Biochemist: How does an antibody grip a surface that mixes clustered glutamates, costly to strip of water, with exposed hydrophobic side chains? The target is a DUF5348 domain-containing protein from Clostridium.

Target sequence: MREGYLQHNSQGRYEIPGVTYFTSGERIEIFYDDVWISGRIEYSQREMEYYFLNEEEGIYVYDLSGIKAREVN

Starting Fv: VH: QVQLVQSGAEVKKPGASVKVSCKASGYTLTRGSINWVRQAPRQGLEWMGMIHPRYRLKRYAQKFKDRVTMTRDTSTSTVYMELSSLRSEDTAVYYCARSRLPDDKDYENYWGQGTLVTVSS VL: DIVMTQTPLSLSVTPGQPASISCRSSESLLFSDGKDALYWYLHKPGQPPQLLIYLASNRFSGVPDRFSGSGSGTDFTLKISRVEAEDVGVYYCMQGVQLPATFGGGTKVEIK

Backbone model:
Amino acid sequence: MREGYLQHNSQGRYEIPGVTYFTSGERIEIFYDDVWISGRIEYSQREMEYYFLNEEEGIYVYDLSGIKAREVN
Amino acid sequence: QVQLVQSGAEVKKPGASVKVSCKASGYTLTRGSINWVRQAPRQGLEWMGMIHPRYRLKRYAQKFKDRVTMTRDTSTSTVYMELSSLRSEDTAVYYCARSRLPDDKDYENYWGQGTLVTVSS
Amino acid sequence: DIVMTQTPLSLSVTPGQPASISCRSSESLLFSDGKDALYWYLHKPGQPPQLLIYLASNRFSGVPDRFSGSGSGTDFTLKISRVEAEDVGVYYCMQGVQLPATFGGGTKVEIK
Repeated sequence: MREGYLQHNSQGRYEIPGVTYFTSGERIEIFYDDVWISGRIEYSQREMEYYFLNEEEGIYVYDLSGIKAREVN
Repeated sequence: QVQLVQSGAEVKKPGASVKVSCKASGYTLTRGSINWVRQAPRQGLEWMGMIHPRYRLKRYAQKFKDRVTMTRDTSTSTVYMELSSLRSEDTAVYYCARSRLPDDKDYENYWGQGTLVTVSS
Repeated sequence: DIVMTQTPLSLSVTPGQPASISCRSSESLLFSDGKDALYWYLHKPGQPPQLLIYLASNRFSGVPDRFSGSGSGTDFTLKISRVEAEDVGVYYCMQGVQLPATFGGGTKVEIK
């Protein structure tokens, strides 16, 4: 799995530079508190921004810039 | 049997703080976010915020952001909600709740019994 | 925040008759995977809220089959096919599509 740090691309989506970008419904893993957390990208109308969701655990993470992430194949 | 057991009722003066505990038994406090919900007299249910005890991920409703702190102590299987600068409108029953949708299993939903906090002069 | 609007505010129901409660959201509750993050609770005085329906249409464990949920997107309905005395209380819808989670204003159900 290729990894890097999330940032916005020119279209406002989160990307891992040189690897991939993400839109609503796409699977992703983020690295938080020394563990990888599986989830997907969703869009918030209130925040006008994408966020990370793990529905199983009830985890919502907003403001993903600079968060370590990896693609899921 | 899975249970969330909350601390007892409290009476506070305006300007004080209250810290309500929510102790998990019958399961490990590392799965599922703990939400805090309150109900003031003759009012509906109001979400205050959440904490995921394993990852310490937190989110507070904007209304409470400057006054609420949620913490956890995994050694005692307990989460806490502390509300500061109390006002009379903070008089309410405070609930902790845990929900989880495990793969290949039924939805999990558990609520504490509620903690009455009364704020009066 | 997503505003959740419930109608009616109250119902007075003859035992054994059906009841229907509407919940409308100011934004779509639909996740990208096709699930609606909509939940129905019953709250009785002196007890914590009880989950009835999760993800719009799934009955929670132990909930009688006279309760059913339907709808998608912004319009949702809870139906009770035959109201019983134990069904008295205030019903709330709640959304979990994004934070803060928000509740409807509640629908009080009474037996007449």

Structural biologist: Every structure and binding effect here is computed, not measured. HC and LC mark the antibody's heavy and light chains, each numbered sequentially; residues without a chain label are the target's.

Biochemist: Take HC R to S at position 31, L to Y at 57 and K to Y at 105.

Structural biologist: HC R31 pairs with E57, HC L57 touches Y32, I59 and V61, and HC K105 has no lasting contact. In silico, this candidate badly underperforms the parent, the best design so far. No reliable pose emerges to explain why.

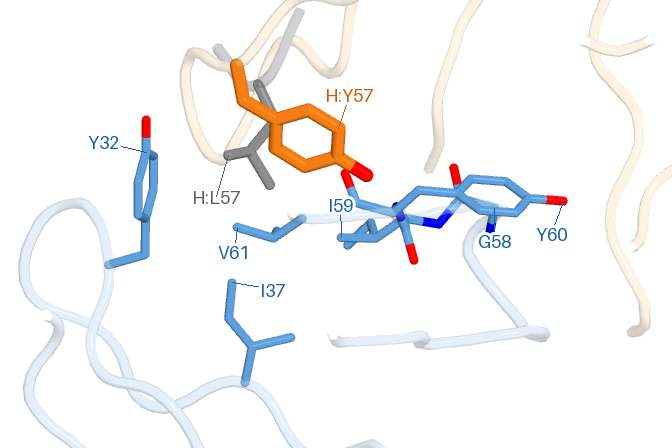
HC L to Y at 57, overlaid on the parent's pose near Y32 and I59, with the old side chain gray, the new orange and target residues blue. In every panel, a dashed line is a polar contact in that particular model; the text goes by what most predictions agree on, which may be fewer bonds.

Biochemist: What about HC H to D at position 52 and R to H at 100, with LC V to W at 97?

Structural biologist: HC H52 hydrogen-bonds to E57, HC R100 forms salt bridges with E56 and E57, and LC V97's backbone bonds to Y51. Predicted binding is greatly reduced, and placement is uncertain. Shifting toward negative charge beside glutamates may contribute.

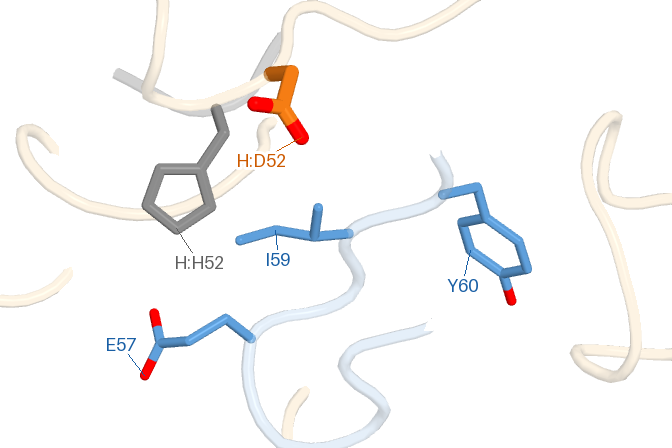
HC H to D at 52, overlaid on the parent's pose near E57 and I59.

Biochemist: And HC L to Y at position 57, R to A at 100 and L to K at 101?

Structural biologist: These replace the leucine against Y32, the arginine bridging two glutamates, and HC L101, which rests on E55. Predicted binding is reduced. The tyrosine bonds to Y60's backbone, but losing both bridges and the E55 packing probably outweighs that.

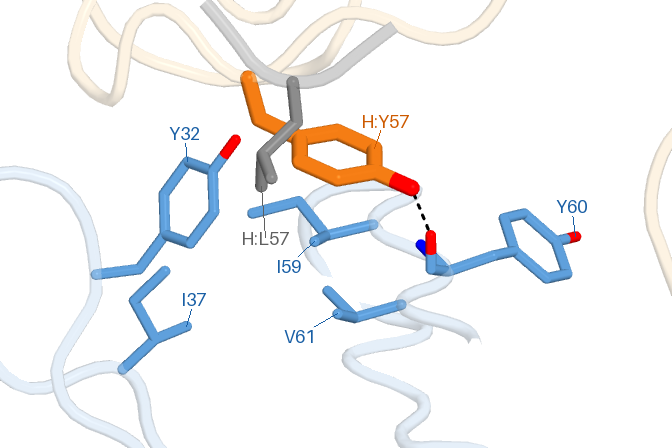
HC L to Y at 57, near Y32, I59 and Y60.

Biochemist: HC S to T at position 33, with LC S to G at 32 and L to V at 55?

Structural biologist: HC S33 bonds to the backbone of E57 and G58, LC S32 touches S24 and bonds to G25 and E42, and LC L55 grazes E55. The candidate underperforms severely in silico, without a dependable pose. Either serine's hydrogen bonds could matter.

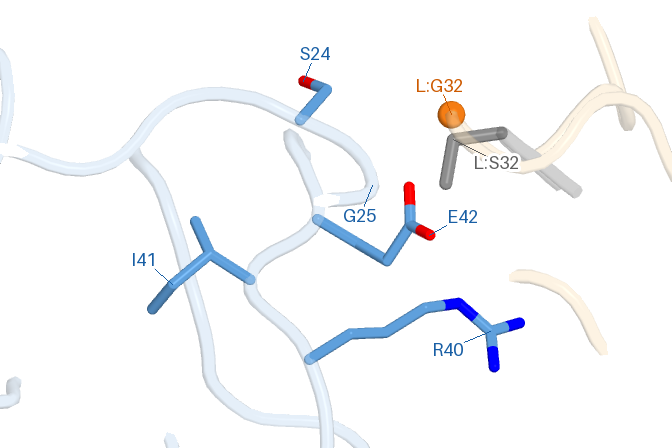
LC S to G at 32, near G25 and E42.

Biochemist: Consider HC R to E at position 100, with LC F to Y at 31 and Q to E at 98.

Structural biologist: HC R100 holds its glutamates, LC F31 lies against E42, L53 and E55, and LC Q98 bonds to S44. Predicted binding is sharply reduced. The pose is unresolved, though charge reversal beside E56 and E57 is a plausible cause.

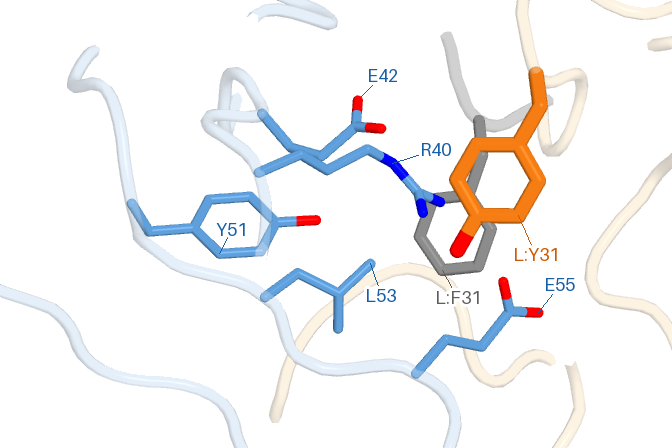
LC F to Y at 31, overlaid on the parent's pose near E42 and L53.

Biochemist: What does LC K to Y at position 35 do?

Structural biologist: The lysine only brushes E55, yet the candidate underperforms in silico. Tyrosine finds no lasting contact, and the positive charge near E55 may be missed.

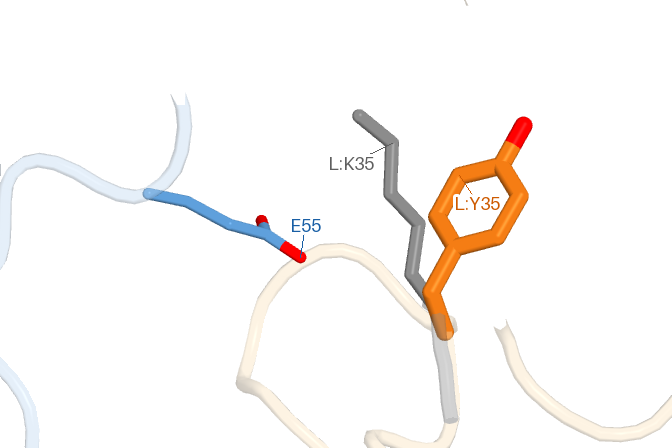
LC K to Y at 35, near E55.

Biochemist: And HC R to S at position 100, alone?

Structural biologist: That isolates the arginine bridging E56 and E57. Predicted binding is greatly reduced. Serine hardly reaches E56, and HC R31 and HC G32 lose their bonds to E57, suggesting that the arginine also steadies neighboring contacts.

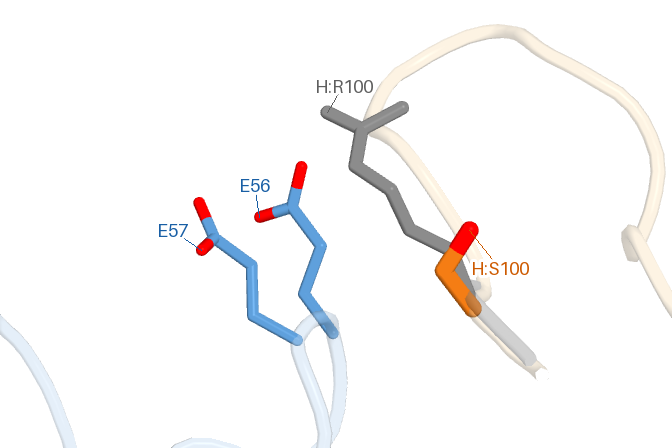
HC R to S at 100, near E56 and E57.

Biochemist: HC P to L at position 102?

Structural biologist: Proline skims E56. Predicted binding is essentially unchanged. Leucine also just skims it, so this side chain seems peripheral.

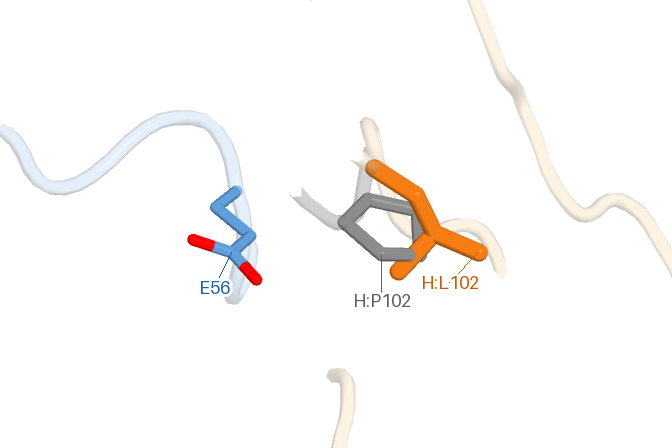
HC P to L at 102, near E56.

Biochemist: How about HC R to P at position 31 and S to T at 33, with LC L to I at 99?

Structural biologist: Both HC residues engage E57, while LC L99 contacts Y60 and Y62. This candidate underperforms heavily in silico. Proline forfeits the salt bridge, threonine keeps only part of the hydrogen bonding, and isoleucine loses Y62. Any of these could contribute.

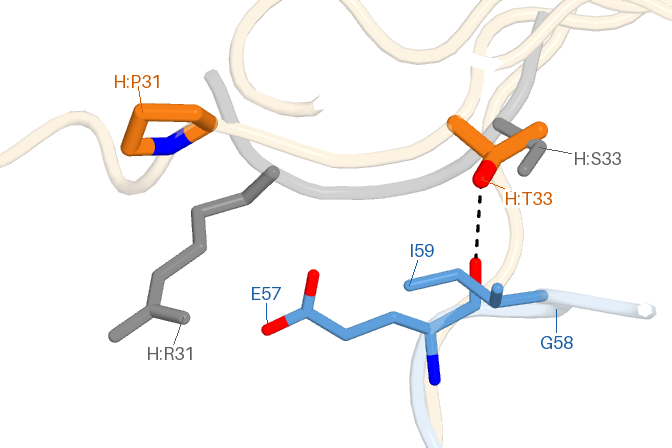
HC S to T at 33 and R to P at 31, near E57 and G58.

Biochemist: Take HC Y to W at position 55, with LC S to I at 32 and V to I at 97.

Structural biologist: HC Y55 covers V35, I37 and I59, LC S32 bonds to G25 and E42, and LC V97 to Y51. Predicted binding is much reduced, with no trustworthy pose. Added bulk might crowd the interface.

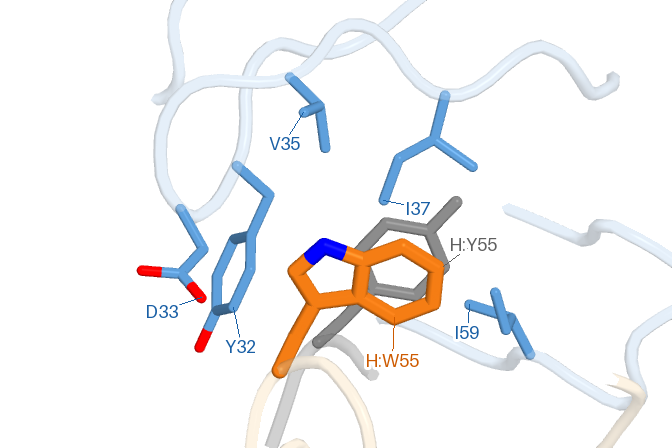
HC Y to W at 55, overlaid on the parent's pose near V35, I37 and I59.

Biochemist: LC S to M at position 32, by itself?

Structural biologist: Serine's hydroxyl bonds to E42 and G25's backbone. In silico, the candidate underperforms by a wide margin and cannot be placed reliably. Methionine is longer and has no hydroxyl, so this spot probably needs a small hydrogen-bonding residue.

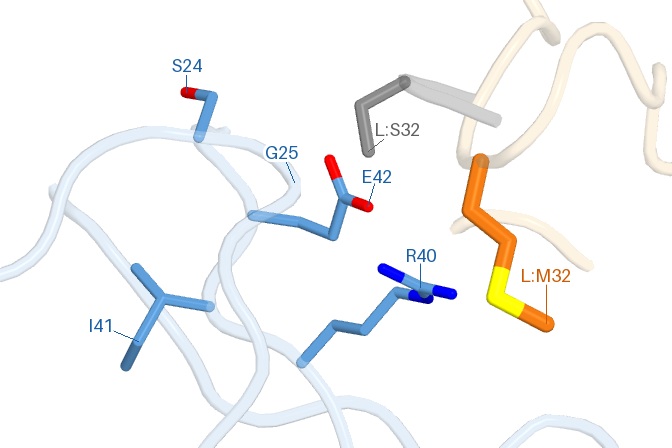
LC S to M at 32, near G25 and E42.

Biochemist: And next door, LC F to T at position 31?

Structural biologist: The ring spans E42, L53 and E55. Predicted binding is strongly reduced. Threonine gains a hydrogen bond to R40, apparently poor compensation for that broad packing.

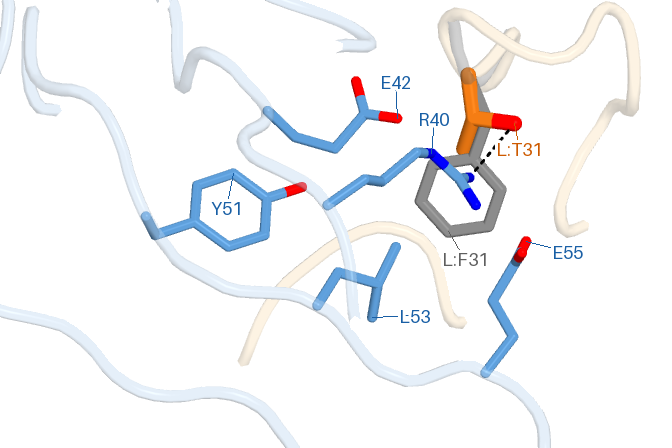
LC F to T at 31, near R40, E42 and L53.

Biochemist: What about HC T to N at position 30 and L to Y at 57, with LC K to R at 35?

Structural biologist: HC T30 grazes E57, HC L57 sits on Y32, I59 and V61, and LC K35 brushes E55. The candidate outperforms in silico and becomes the parent. Asparagine still only grazes, tyrosine adds packing and a hydrogen bond to Y60's backbone, and arginine forms a salt bridge with E55 despite nearby R40. The latter two mutations are plausible contributors, but neither is isolated, and contacts also shift elsewhere.

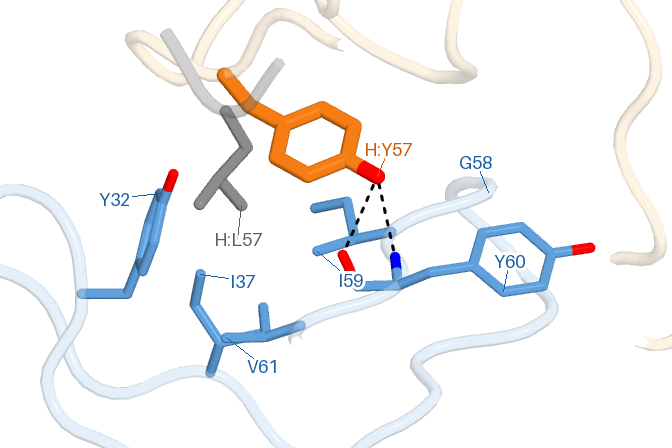
HC L to Y at 57, near Y32, I59 and Y60.

Biochemist: On that parent, HC R to S at position 31?

Structural biologist: The arginine now pairs with both E56 and E57. Even so, predicted binding is about the same. Serine scarcely reaches E57, so these bridges appear dispensable, perhaps because HC R100 serves the same glutamates.

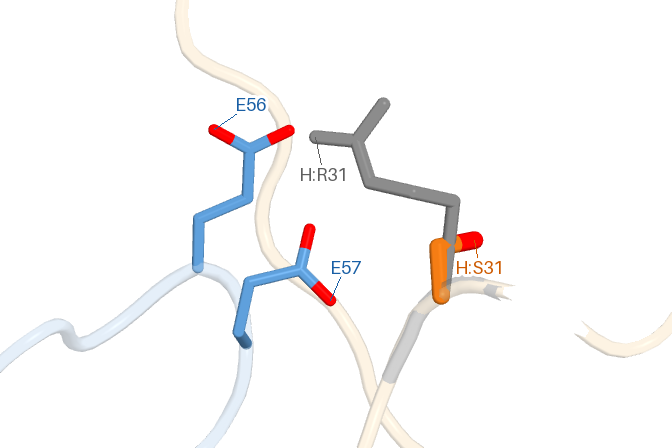
HC R to S at 31, near E56 and E57.

Biochemist: LC Q to E at position 98, alone?

Structural biologist: Glutamine hydrogen-bonds to S44. Predicted binding is improved, making this the new parent. Glutamate keeps the same bond, so the contacts don't explain the gain, though attraction to nearby R46 is possible. Its companion mutations may have masked the benefit earlier.

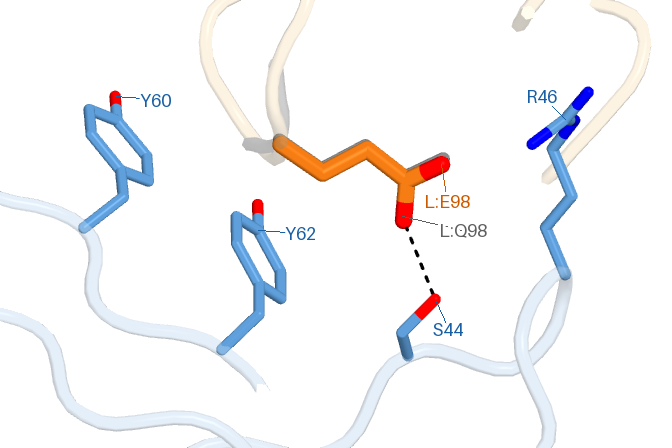
LC Q to E at 98, near S44 and R46.

Biochemist: How does HC R to S at position 31 fare in this background?

Structural biologist: The arginine again bridges E56 and E57, and the candidate roughly matches the parent in silico. Serine makes only glancing contact with E57, again suggesting that those bridges add little.

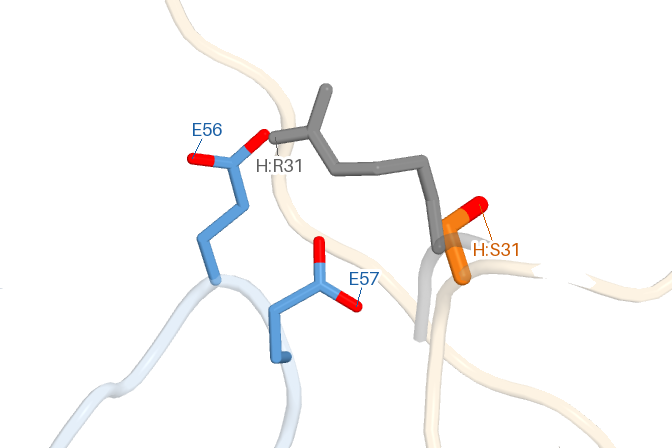
HC R to S at 31, beside E56 and E57.

Biochemist: HC K to Y at position 105?

Structural biologist: Lysine has no persistent target contact, yet predicted binding is reduced. Tyrosine has none either, leaving the cause unclear; long-range charge or loop shape might matter.

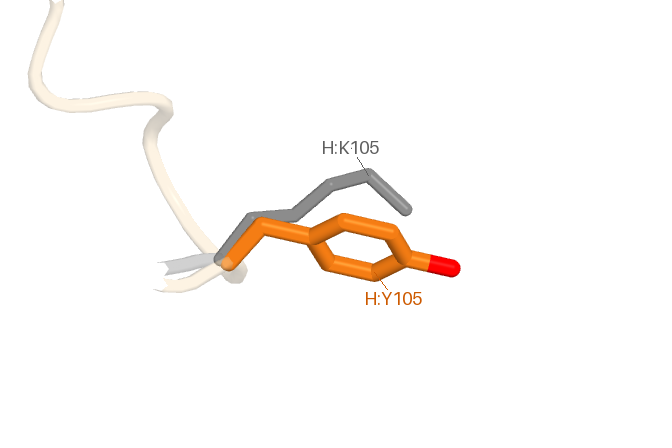
HC K to Y at 105, with no target residue close enough to show.

Biochemist: And HC L to P at position 101?

Structural biologist: In this parent, leucine lightly touches E55 and E56. Predicted binding is effectively unchanged, so the parent stays. Proline nestles against both, but HC R100 loses its bridge to E57, and the effects may cancel.

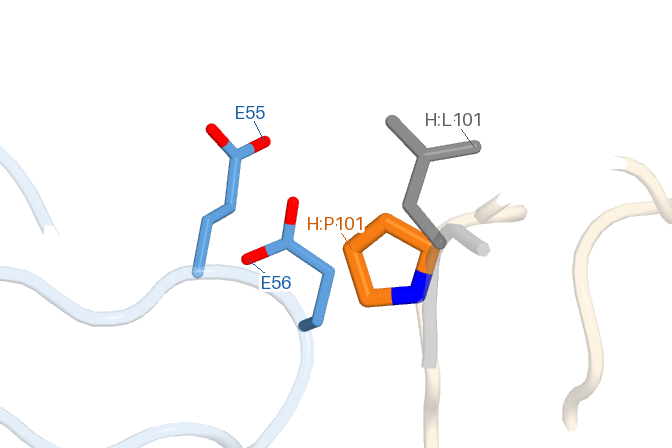
HC L to P at 101, near E55 and E56.

Biochemist: Which design comes out best?

Structural biologist: The one carrying HC N30, HC Y57, LC R35 and LC E98. It outperforms the start in silico, with moderate confidence in its modeled interface.

Final Fv: VH: QVQLVQSGAEVKKPGASVKVSCKASGYTLNRGSINWVRQAPRQGLEWMGMIHPRYRYKRYAQKFKDRVTMTRDTSTSTVYMELSSLRSEDTAVYYCARSRLPDDKDYENYWGQGTLVTVSS VL: DIVMTQTPLSLSVTPGQPASISCRSSESLLFSDGRDALYWYLHKPGQPPQLLIYLASNRFSGVPDRFSGSGSGTDFTLKISRVEAEDVGVYYCMQGVELPATFGGGTKVEIK

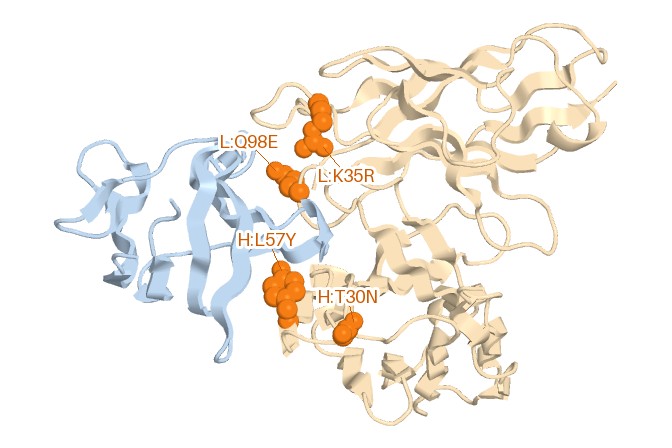
The whole final complex, with the target pale blue, the antibody pale orange and mutated side chains as orange spheres.

Biochemist: So what does this target want from a binder?

Structural biologist: The predictions favor arginine at HC 100 against E56 and E57, phenylalanine's broad ring at LC 31, and serine's small hydroxyl side chain at LC 32. Single mutations support all three, as well as glutamate at LC 98. Tyrosine at HC 57 and arginine at LC 35 are favored as part of a combination. HC S33, HC H52, HC Y55 and LC L99 supply hydrogen bonds and packing that look worth keeping, though none is varied alone.

HC 31 tolerates serine, HC 101 proline and HC 102 leucine. The predictions argue against removing the positive charge at HC 100, swapping lysine for tyrosine at LC 35 or HC 105, shrinking LC F31, or enlarging LC S32.